A binder at this site has to cover exposed hydrophobic side chains while also accommodating the charged and polar groups scattered among them, across strands, loops and a helix. The target was a telomere-capping, CST complex subunit-domain-containing protein from Hypocreales, and the binder was a 75-residue minibinder. All structures and outcomes here were computed, and none was measured in an assay.

Target sequence: MSRGPPPSKLCFLSQVPAQKTGVKVRFLGCVTSYDTQTATVHLGHVYPRGTNVLVAVDLHLVLETMKPGMTDVGEWVNVVGYVEDGRVQALMIWSTGPLDVGEYERAVEEAMALG

Starting binder: MSRALQRLYILLNIAALDDPESVERVARRVRAVLDRASDEEDRRTLRRAVRILEKMRGGGFNPEDIEELLRVIRR

Predicted structure:
């Protein structure tokens, strides 16, 4: 008897490199580059201010579900995946639609303070 | 779009939505907003959102359902 998959840990993208390998994370990121040869997107999210962190996200497991434009530079996406050596293996990726990133940042801070 | 729907849109971008318990927590939040809503367009939107979340709770967590949910709420 097994239970469903474990819940992902909500965090800011800037916190992802510090997560241990095997932790399931969920975060928001903006596409900065996409390497089609390795199916790897680099995501950024400048929060807190002054942050200069990029996270490499491996898309191999989600290629069949991705839509055109999700890897365009400037696109905002949500990622759920496992951390592996400071990179992320994506299990799910989807576009945010028009999102107030500032409101998102406040909401994540509130959620993290409660949890 | 009402403030309640705007706040739900943010919630949908932070919620896990990749396991039944997380989906049920979001569904309860949406149903609570629906119970309080008086605008008929908002009520139709919220009922549609509940149906999508119920489908997700039944299995098949996939990005297409999440994207549809976001599209429904922001409209």
């Amino acid at each position: 008897m097994s239970r469903g998959p474990p819940p992902s840990k909500l965090c800011f993208l800037s916190q992802v490199p510090a997560q241990k390998t095997g932790v399931k994370v969920r975060f928001l990121g903006c596409v900065t580059s996409y390497d089609t040869q390795t199916a790897t997107v680099h995501l950024g999210h400048v929060y807190p201010r002054g942050t200069n962190v990029l996270v490499a996200v491996d898309l191999h497991l989600v290629l069949e579900t991705m839509k055109p434009g999700m890897t365009d530079v400037g696109e905002w996406v949500n990622v759920v995946g496992y951390v592996e050596d400071g990179r992320v293996q994506a299990l799910m990726i989807w576009s945010t639609g028009p999102l107030d990133v500032g409101e998102y940042e406040r909401a994540v801070e509130e959620a993290m303070a409660l949890g | 779009m009402s403030r309640a729907l705007q706040r739900l849109y943010i919630l949908l971008n932070i919620a896990a939505l990749d396991d039944p318990e997380s989906v049920e927590r979001v569904a309860r939040r949406v149903r609570a907003v629906l119970d309080r809503a008086s605008d008929e367009e908002d009520r139709r939107t919220l009922r549609r959102a509940v149906r999508i979340l119920e489908k997700m709770r039944g299995g098949g967590f996939n990005p297409e359902d999440i994207e549809e949910l976001l599209r429904v709420i922001r409209r």

The binder's helix 1 placed Tyr9, Asn13 and Ile14 against the target, the following loop supplied Asp18, and helix 4 lay along target residues Met92 to Pro98. Each round changed the baseline, meaning the best design so far, and was compared with it. Substitutions always refer to the binder.

## Round 1: Positions 9 and 62

The predicted effect of Tyr9Trp/Asn62Ile on binding was strongly negative. Tyr9 had hydrogen-bonded to the target's Thr96 backbone and rested against its Pro98 and Leu99, while Asn62 only grazed target Met92. The variant could not be placed reliably. The larger indole may have fitted poorly, although Asn62Ile could share the blame.

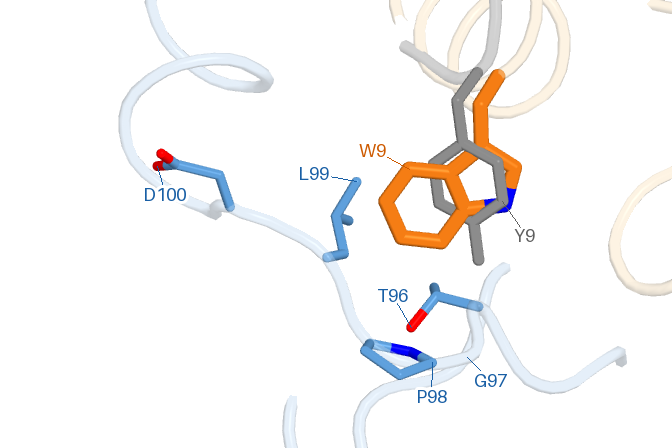
Tyr9Trp near target Thr96, Pro98 and Leu99, with the old side chain gray, the new one orange and target residues blue. Only one of the repeated predictions is pictured each time, with dashes for its possible hydrogen bonds; the text follows the consensus of the predictions, so the two can differ.

## Round 2: Positions 13 and 14

For the Asn13Asp/Ile14Phe variant, predicted binding strength shrank sharply, and no dependable complex emerged. Asn13 had hydrogen-bonded to target Asn78, and Ile14 had nestled among target Leu10, Tyr104, Ala107 and Val108. Aspartate replaces a hydrogen-bond donor with a charge, and phenylalanine needs more room, so either could have disrupted this patch.

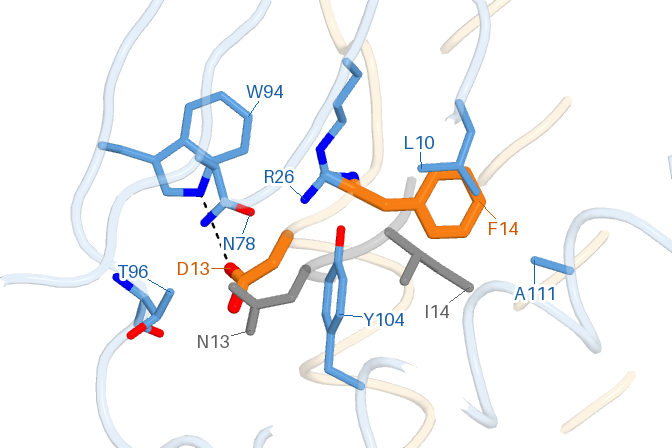
Asn13Asp/Ile14Phe with target Leu10, Arg26, Asn78 and Tyr104.

## Round 3: Positions 10 and 13

The binder with Ile10Leu/Asn13Gly was a weaker predicted hit than the baseline. Position 10 traded target Glu103 for Leu99, Tyr104 and Ala107, but Gly13 lost the hydrogen bonds to target Asn78 and Arg26. The new hydrophobic contacts apparently did not compensate, and glycine may also have destabilized helix 1.

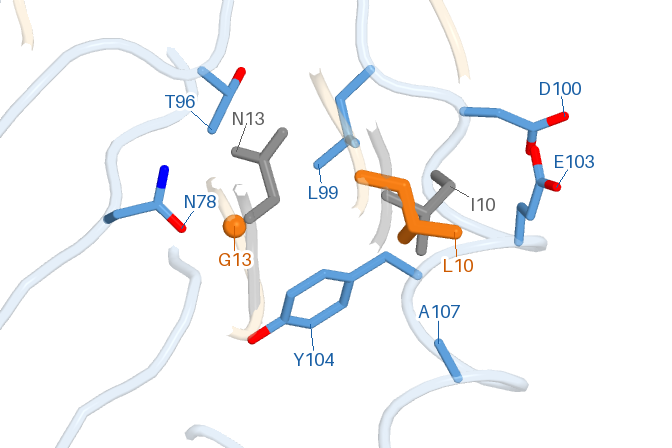
Ile10Leu/Asn13Gly with target Asn78, Leu99, Glu103 and Tyr104.

## Round 4: Positions 15 and 16

The binder was altered by Ala15Ile/Ala16Pro, and its modelled grip loosened. Ile15 kept the backbone hydrogen bond to target Arg26, Pro16 met target Pro7, and binder Asp18 gained a hydrogen bond to target Ser8. These loop contacts do not explain the decline.

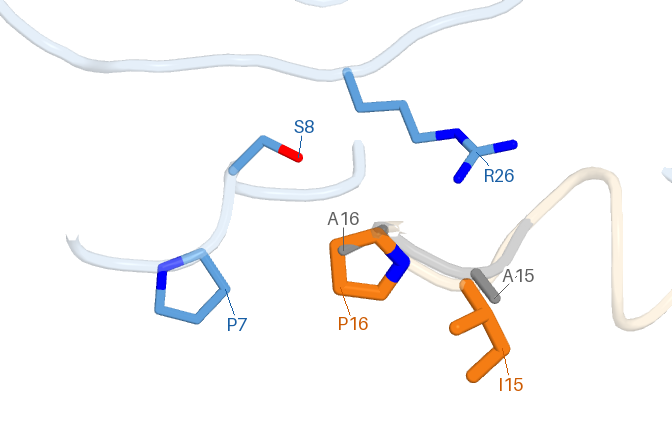
Ala15Ile/Ala16Pro beside target Pro7, Ser8 and Arg26.

## Round 5: Positions 18 and 67

Asp18Ser/Glu67Gln had a strongly negative effect on computed binding, leaving the binder's position uncertain. Asp18 had formed a salt bridge with target Lys24, while binder Glu67 had contacted the target's Trp94 and Ser95 backbone. Both substitutions removed a negative charge, and losing the salt bridge was one plausible cost.

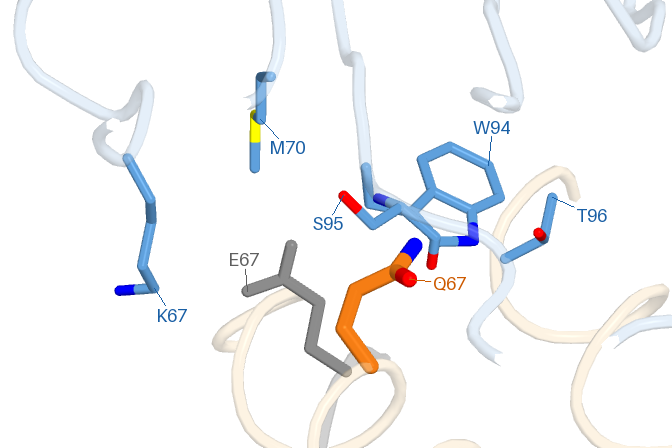
Glu67Gln, laid onto the baseline pose, near target Lys67, Trp94 and Ser95.

## Round 6: Positions 13 and 16

With Asn13Asp/Ala16Leu, expected binding strength fell steeply, and no trustworthy arrangement was found. Ala16 had only brushed target Ser8 and Arg26. A second setback involving Asp13 suggested that a carboxylate was unwelcome beside target Asn78 and Leu99, though it was not tested alone.

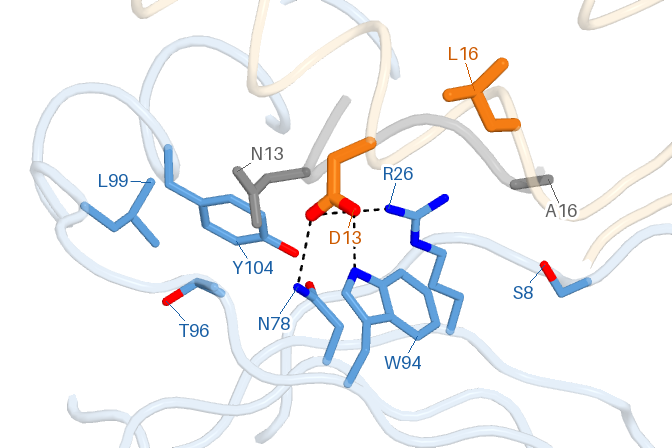
Asn13Asp/Ala16Leu with target Ser8, Arg26, Asn78 and Leu99.

## Round 7: Positions 66 and 70

Ile66Leu/Leu70Phe gave a far weaker predicted hit than the baseline, with no settled binding mode. On helix 4, Ile66 had leaned on target Trp94 and Leu70 on target Thr96. Both replacements were still hydrophobic, which suggests that side-chain shape mattered along this face.

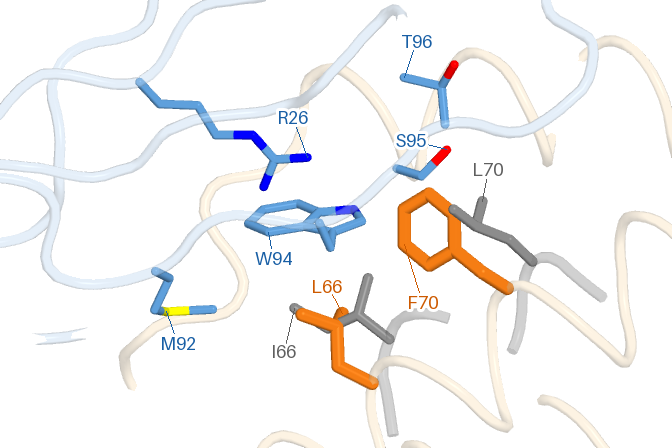
Ile66Leu/Leu70Phe against target Met92, Trp94 and Thr96.

## Round 8: Positions 13 and 67

Asn13Leu/Glu67Ala greatly loosened the modelled grip, and the complex became uncertain. Leucine is close to asparagine in size, but its side chain cannot hydrogen-bond to target Asn78. Alanine lacks the reach and polarity that glutamate had brought to target Trp94 and Ser95. Either loss might have sufficed.

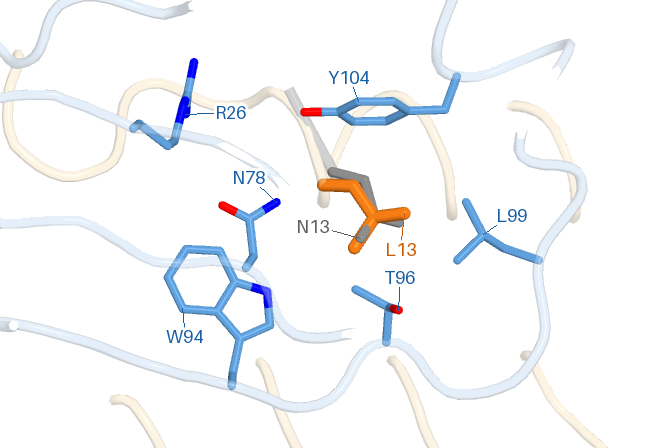
Asn13Leu among target Arg26, Asn78, Leu99 and Tyr104.

## Round 9: Positions 18 and 70

The computed effect of Asp18Asn/Leu70Thr on binding was severely negative, and no reliable pose remained. Neutral asparagine could not preserve the salt bridge to target Lys24. Threonine, shorter and less suited to a helix than leucine, may also have covered target Thr96 poorly.

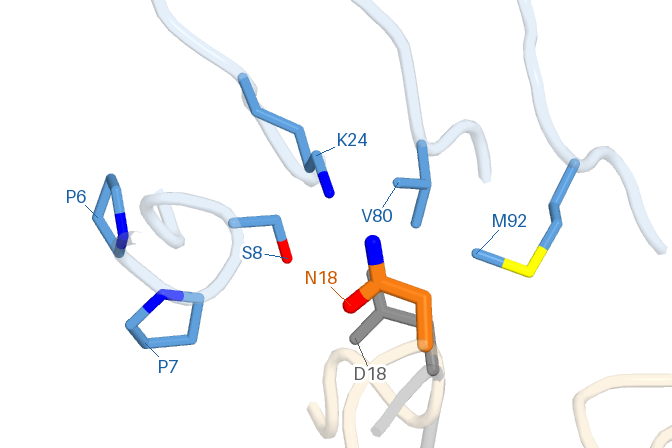
Asp18Asn near target Ser8, Lys24 and Val80.

## Round 10: Positions 10 and 18

For the Ile10Val/Asp18Glu variant, predicted binding strength grew substantially. Val10 touched target Glu103 as isoleucine had. Glu18 kept the salt bridge to target Lys24, added another to Arg26 and hydrogen-bonded to Ser8, although binder Asn13 and Ala15 lost their backbone hydrogen bonds to target Arg26.

Glutamate's extra methylene probably let one carboxylate reach both basic residues, but a contribution from valine cannot be excluded. Both substitutions were carried into the new baseline.

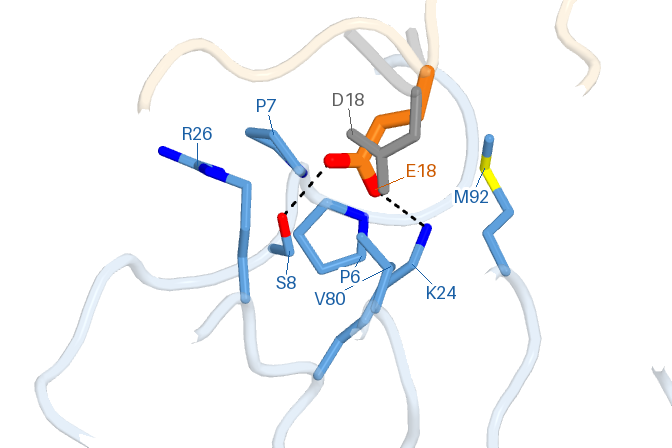
Asp18Glu with target Ser8, Lys24 and Arg26.

## Round 11: Positions 61 and 63

The binder with Phe61Ile/Pro63Ala was a stronger predicted hit than the baseline. Loop position 61 only skimmed target Met92 before and after. Pro63 had pressed against that methionine, whereas Ala63 touched it lightly and binder Ile66 now packed against it. Removing the proline ring may have let helix 4 settle differently. Both substitutions joined the baseline.

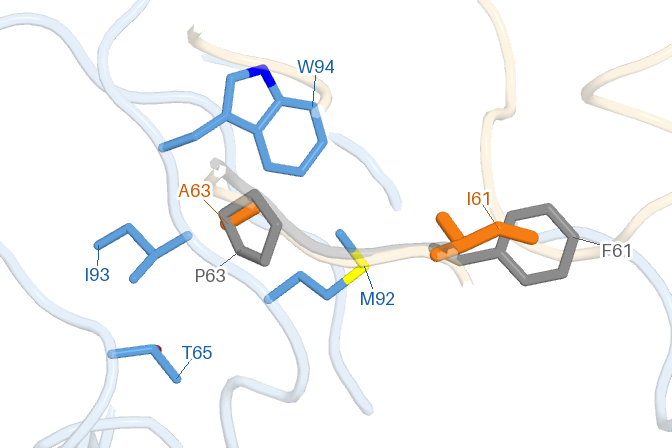
Phe61Ile/Pro63Ala near target Met92, Ile93 and Trp94.

## Round 12: Positions 63 and 71

After Ala63Leu/Arg71Tyr, the modelled grip was much looser. Leu63 reached target Thr65, Met92 and Trp94, and Tyr71 removed a positive charge near target Lys67 without making a lasting contact. However, binder Ile66 lost its packing with target Met92, as did binder Glu67 with target Trp94. The bulkier leucine may have displaced its neighbors.

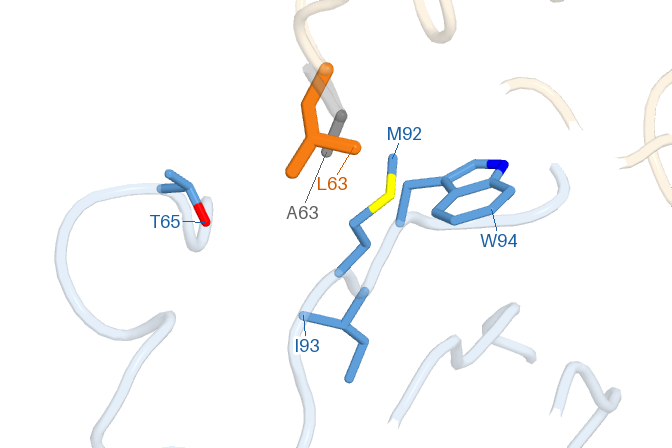
Ala63Leu with target Thr65, Met92 and Trp94.

## Round 13: Positions 64 and 74

The predicted effect of Glu64Asp/Arg74Met on binding was about neutral. Asp64 turned a marginal contact with target Lys67 into a salt bridge, and Met74 lay against target Pro98 as arginine had. A new ion pair need not bring a net gain, since charged groups must shed water to meet. The baseline was retained.

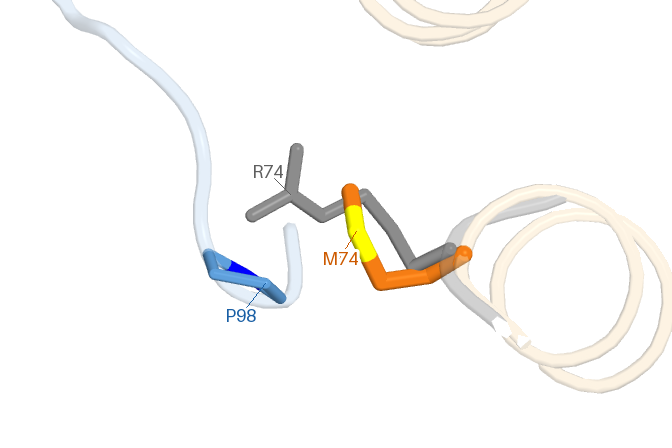
Arg74Met beside target Pro98.

## Round 14: Positions 10 and 74

With Val10Glu/Arg74Gly, computed binding strength dropped sharply, and the binder had no clear placement. Glu10 put a negative charge where valine had touched target Glu103, inviting repulsion. Gly74 removed the side chain that had covered target Pro98. Both could have contributed.

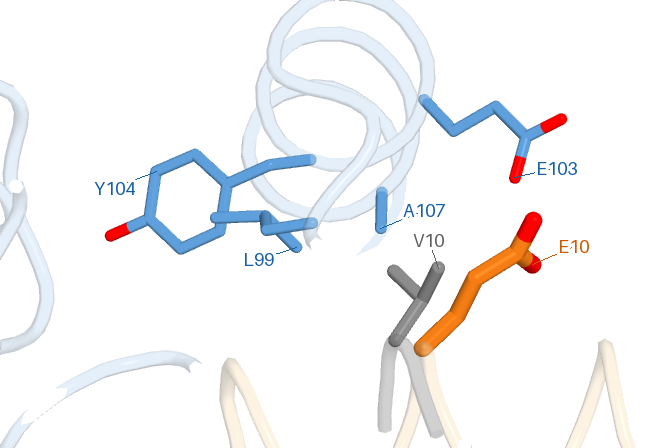
Val10Glu near target Leu99, Glu103 and Tyr104.

## Round 15: Positions 13 and 18

Asn13His/Glu18Asp made a weaker predicted hit than the baseline. His13 gave up the hydrogen bond to target Asn78 while gaining others with Thr96 and Arg26. Asp18 held onto target Ser8 and Lys24 but no longer bridged to Arg26. This fitted the idea that glutamate's reach mattered, without isolating it.

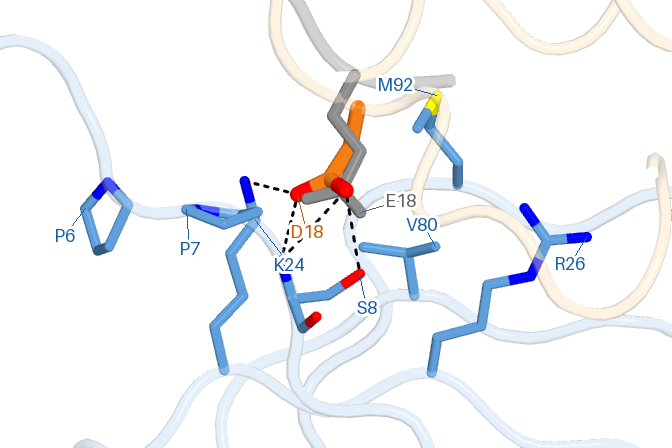
Glu18Asp with target Ser8, Lys24 and Arg26.

## Round 16: Positions 13 and 18 again

The binder was altered by Asn13Gln/Glu18Leu, and its predicted grip slackened greatly, with no credible pose. Leucine could not replace glutamate's salt bridges to target Lys24 and Arg26. Glutamine retained an amide, but its extra length may have misaligned it with target Asn78.

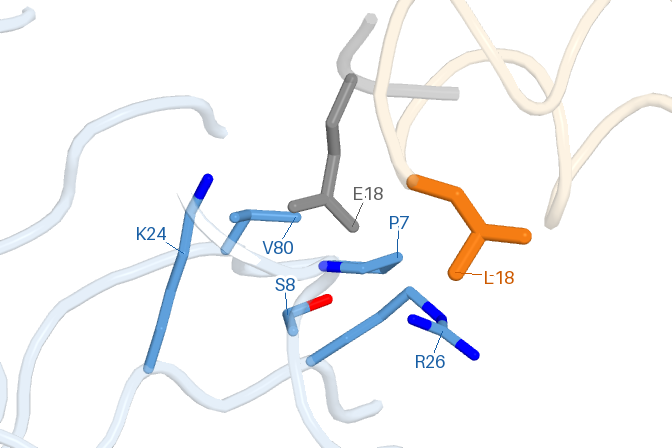
Glu18Leu, laid onto the baseline pose, near target Ser8, Lys24 and Arg26.

## Round 17: Positions 16 and 63

Ala16Val/Ala63Gly had a strongly negative effect on predicted binding. Val16 made fuller contact with target Pro7 and Gly63 kept alanine's light contacts, but binder Ile66 lost its packing with target Met92. These small shifts hardly explain so large a drop, though glycine may have frayed helix 4.

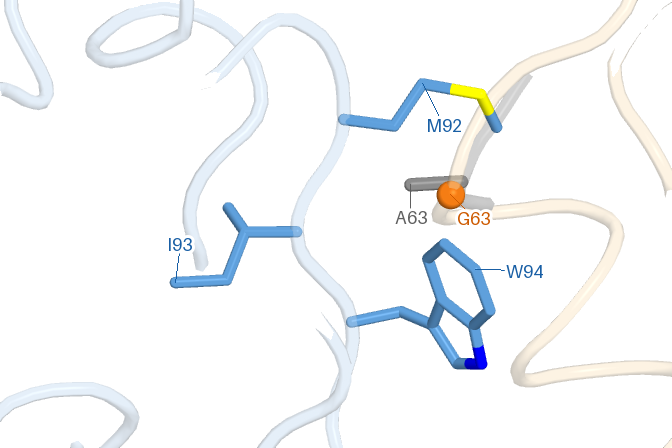
Ala63Gly near target Met92, Ile93 and Trp94.

## Round 18: Positions 10 and 66

For Val10Ile/Ile66Pro, expected binding strength shrank drastically, and no convincing complex formed. Isoleucine at position 10 had been accommodated in the starting design, making proline the likelier cause. It replaced the side chain facing target Met92 and Trp94 and probably distorted helix 4.

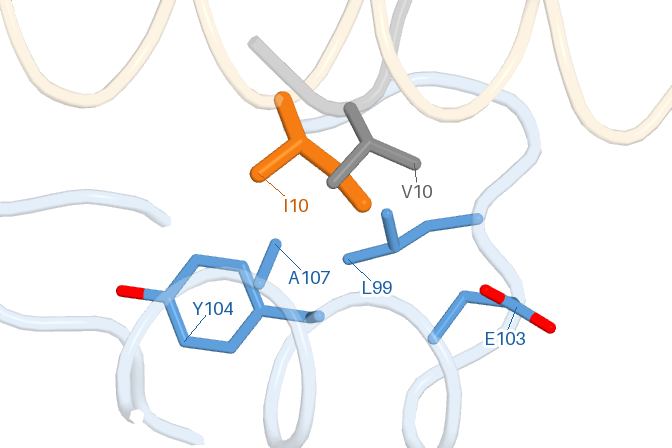
Val10Ile near target Leu99, Glu103 and Ala107.

## What the predictions favor

The best design came from round 11 and carried Ile10Val/Asp18Glu/Phe61Ile/Pro63Ala. It was predicted to bind far better than the start, with a confidently modelled interface.

Final binder: MSRALQRLYVLLNIAALEDPESVERVARRVRAVLDRASDEEDRRTLRRAVRILEKMRGGGINAEDIEELLRVIRR

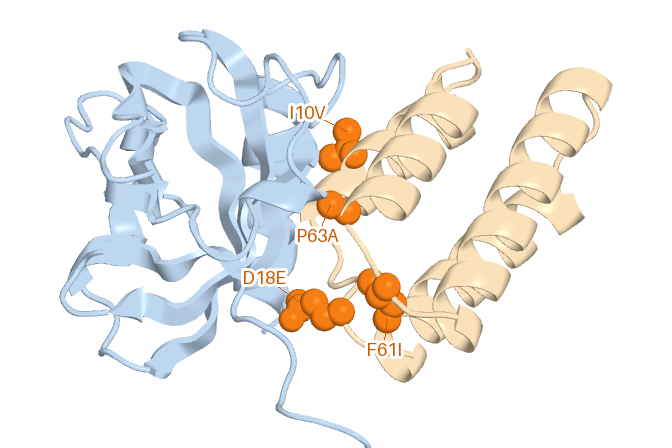
The final complex, with the target pale blue, the binder pale orange and side chains differing from the start as orange spheres.

Because substitutions came in pairs, preferences at single positions remain inferences. On helix 1, the predictions favor Tyr9 against target Pro98 and Leu99, a small nonpolar Val10, the neutral amide of Asn13 beside target Asn78, and Ile14 in the hydrophobic patch around target Tyr104. In the loop, they favor Glu18, an acid long enough to reach both target Lys24 and Arg26.

On helix 4, they favor a small, helix-forming Ala63, with Ile66 covering target Met92 and Trp94, Glu67 pairing with target Lys67, and Leu70 resting on target Thr96. A long side chain at position 74, arginine or methionine, appears to suit target Pro98.

The predictions argue against replacing binder Asn13, neutralizing position 18, placing an acid at position 10, enlarging positions 9, 14, 16, 63 or 70, and introducing glycine or proline into the contacting helices.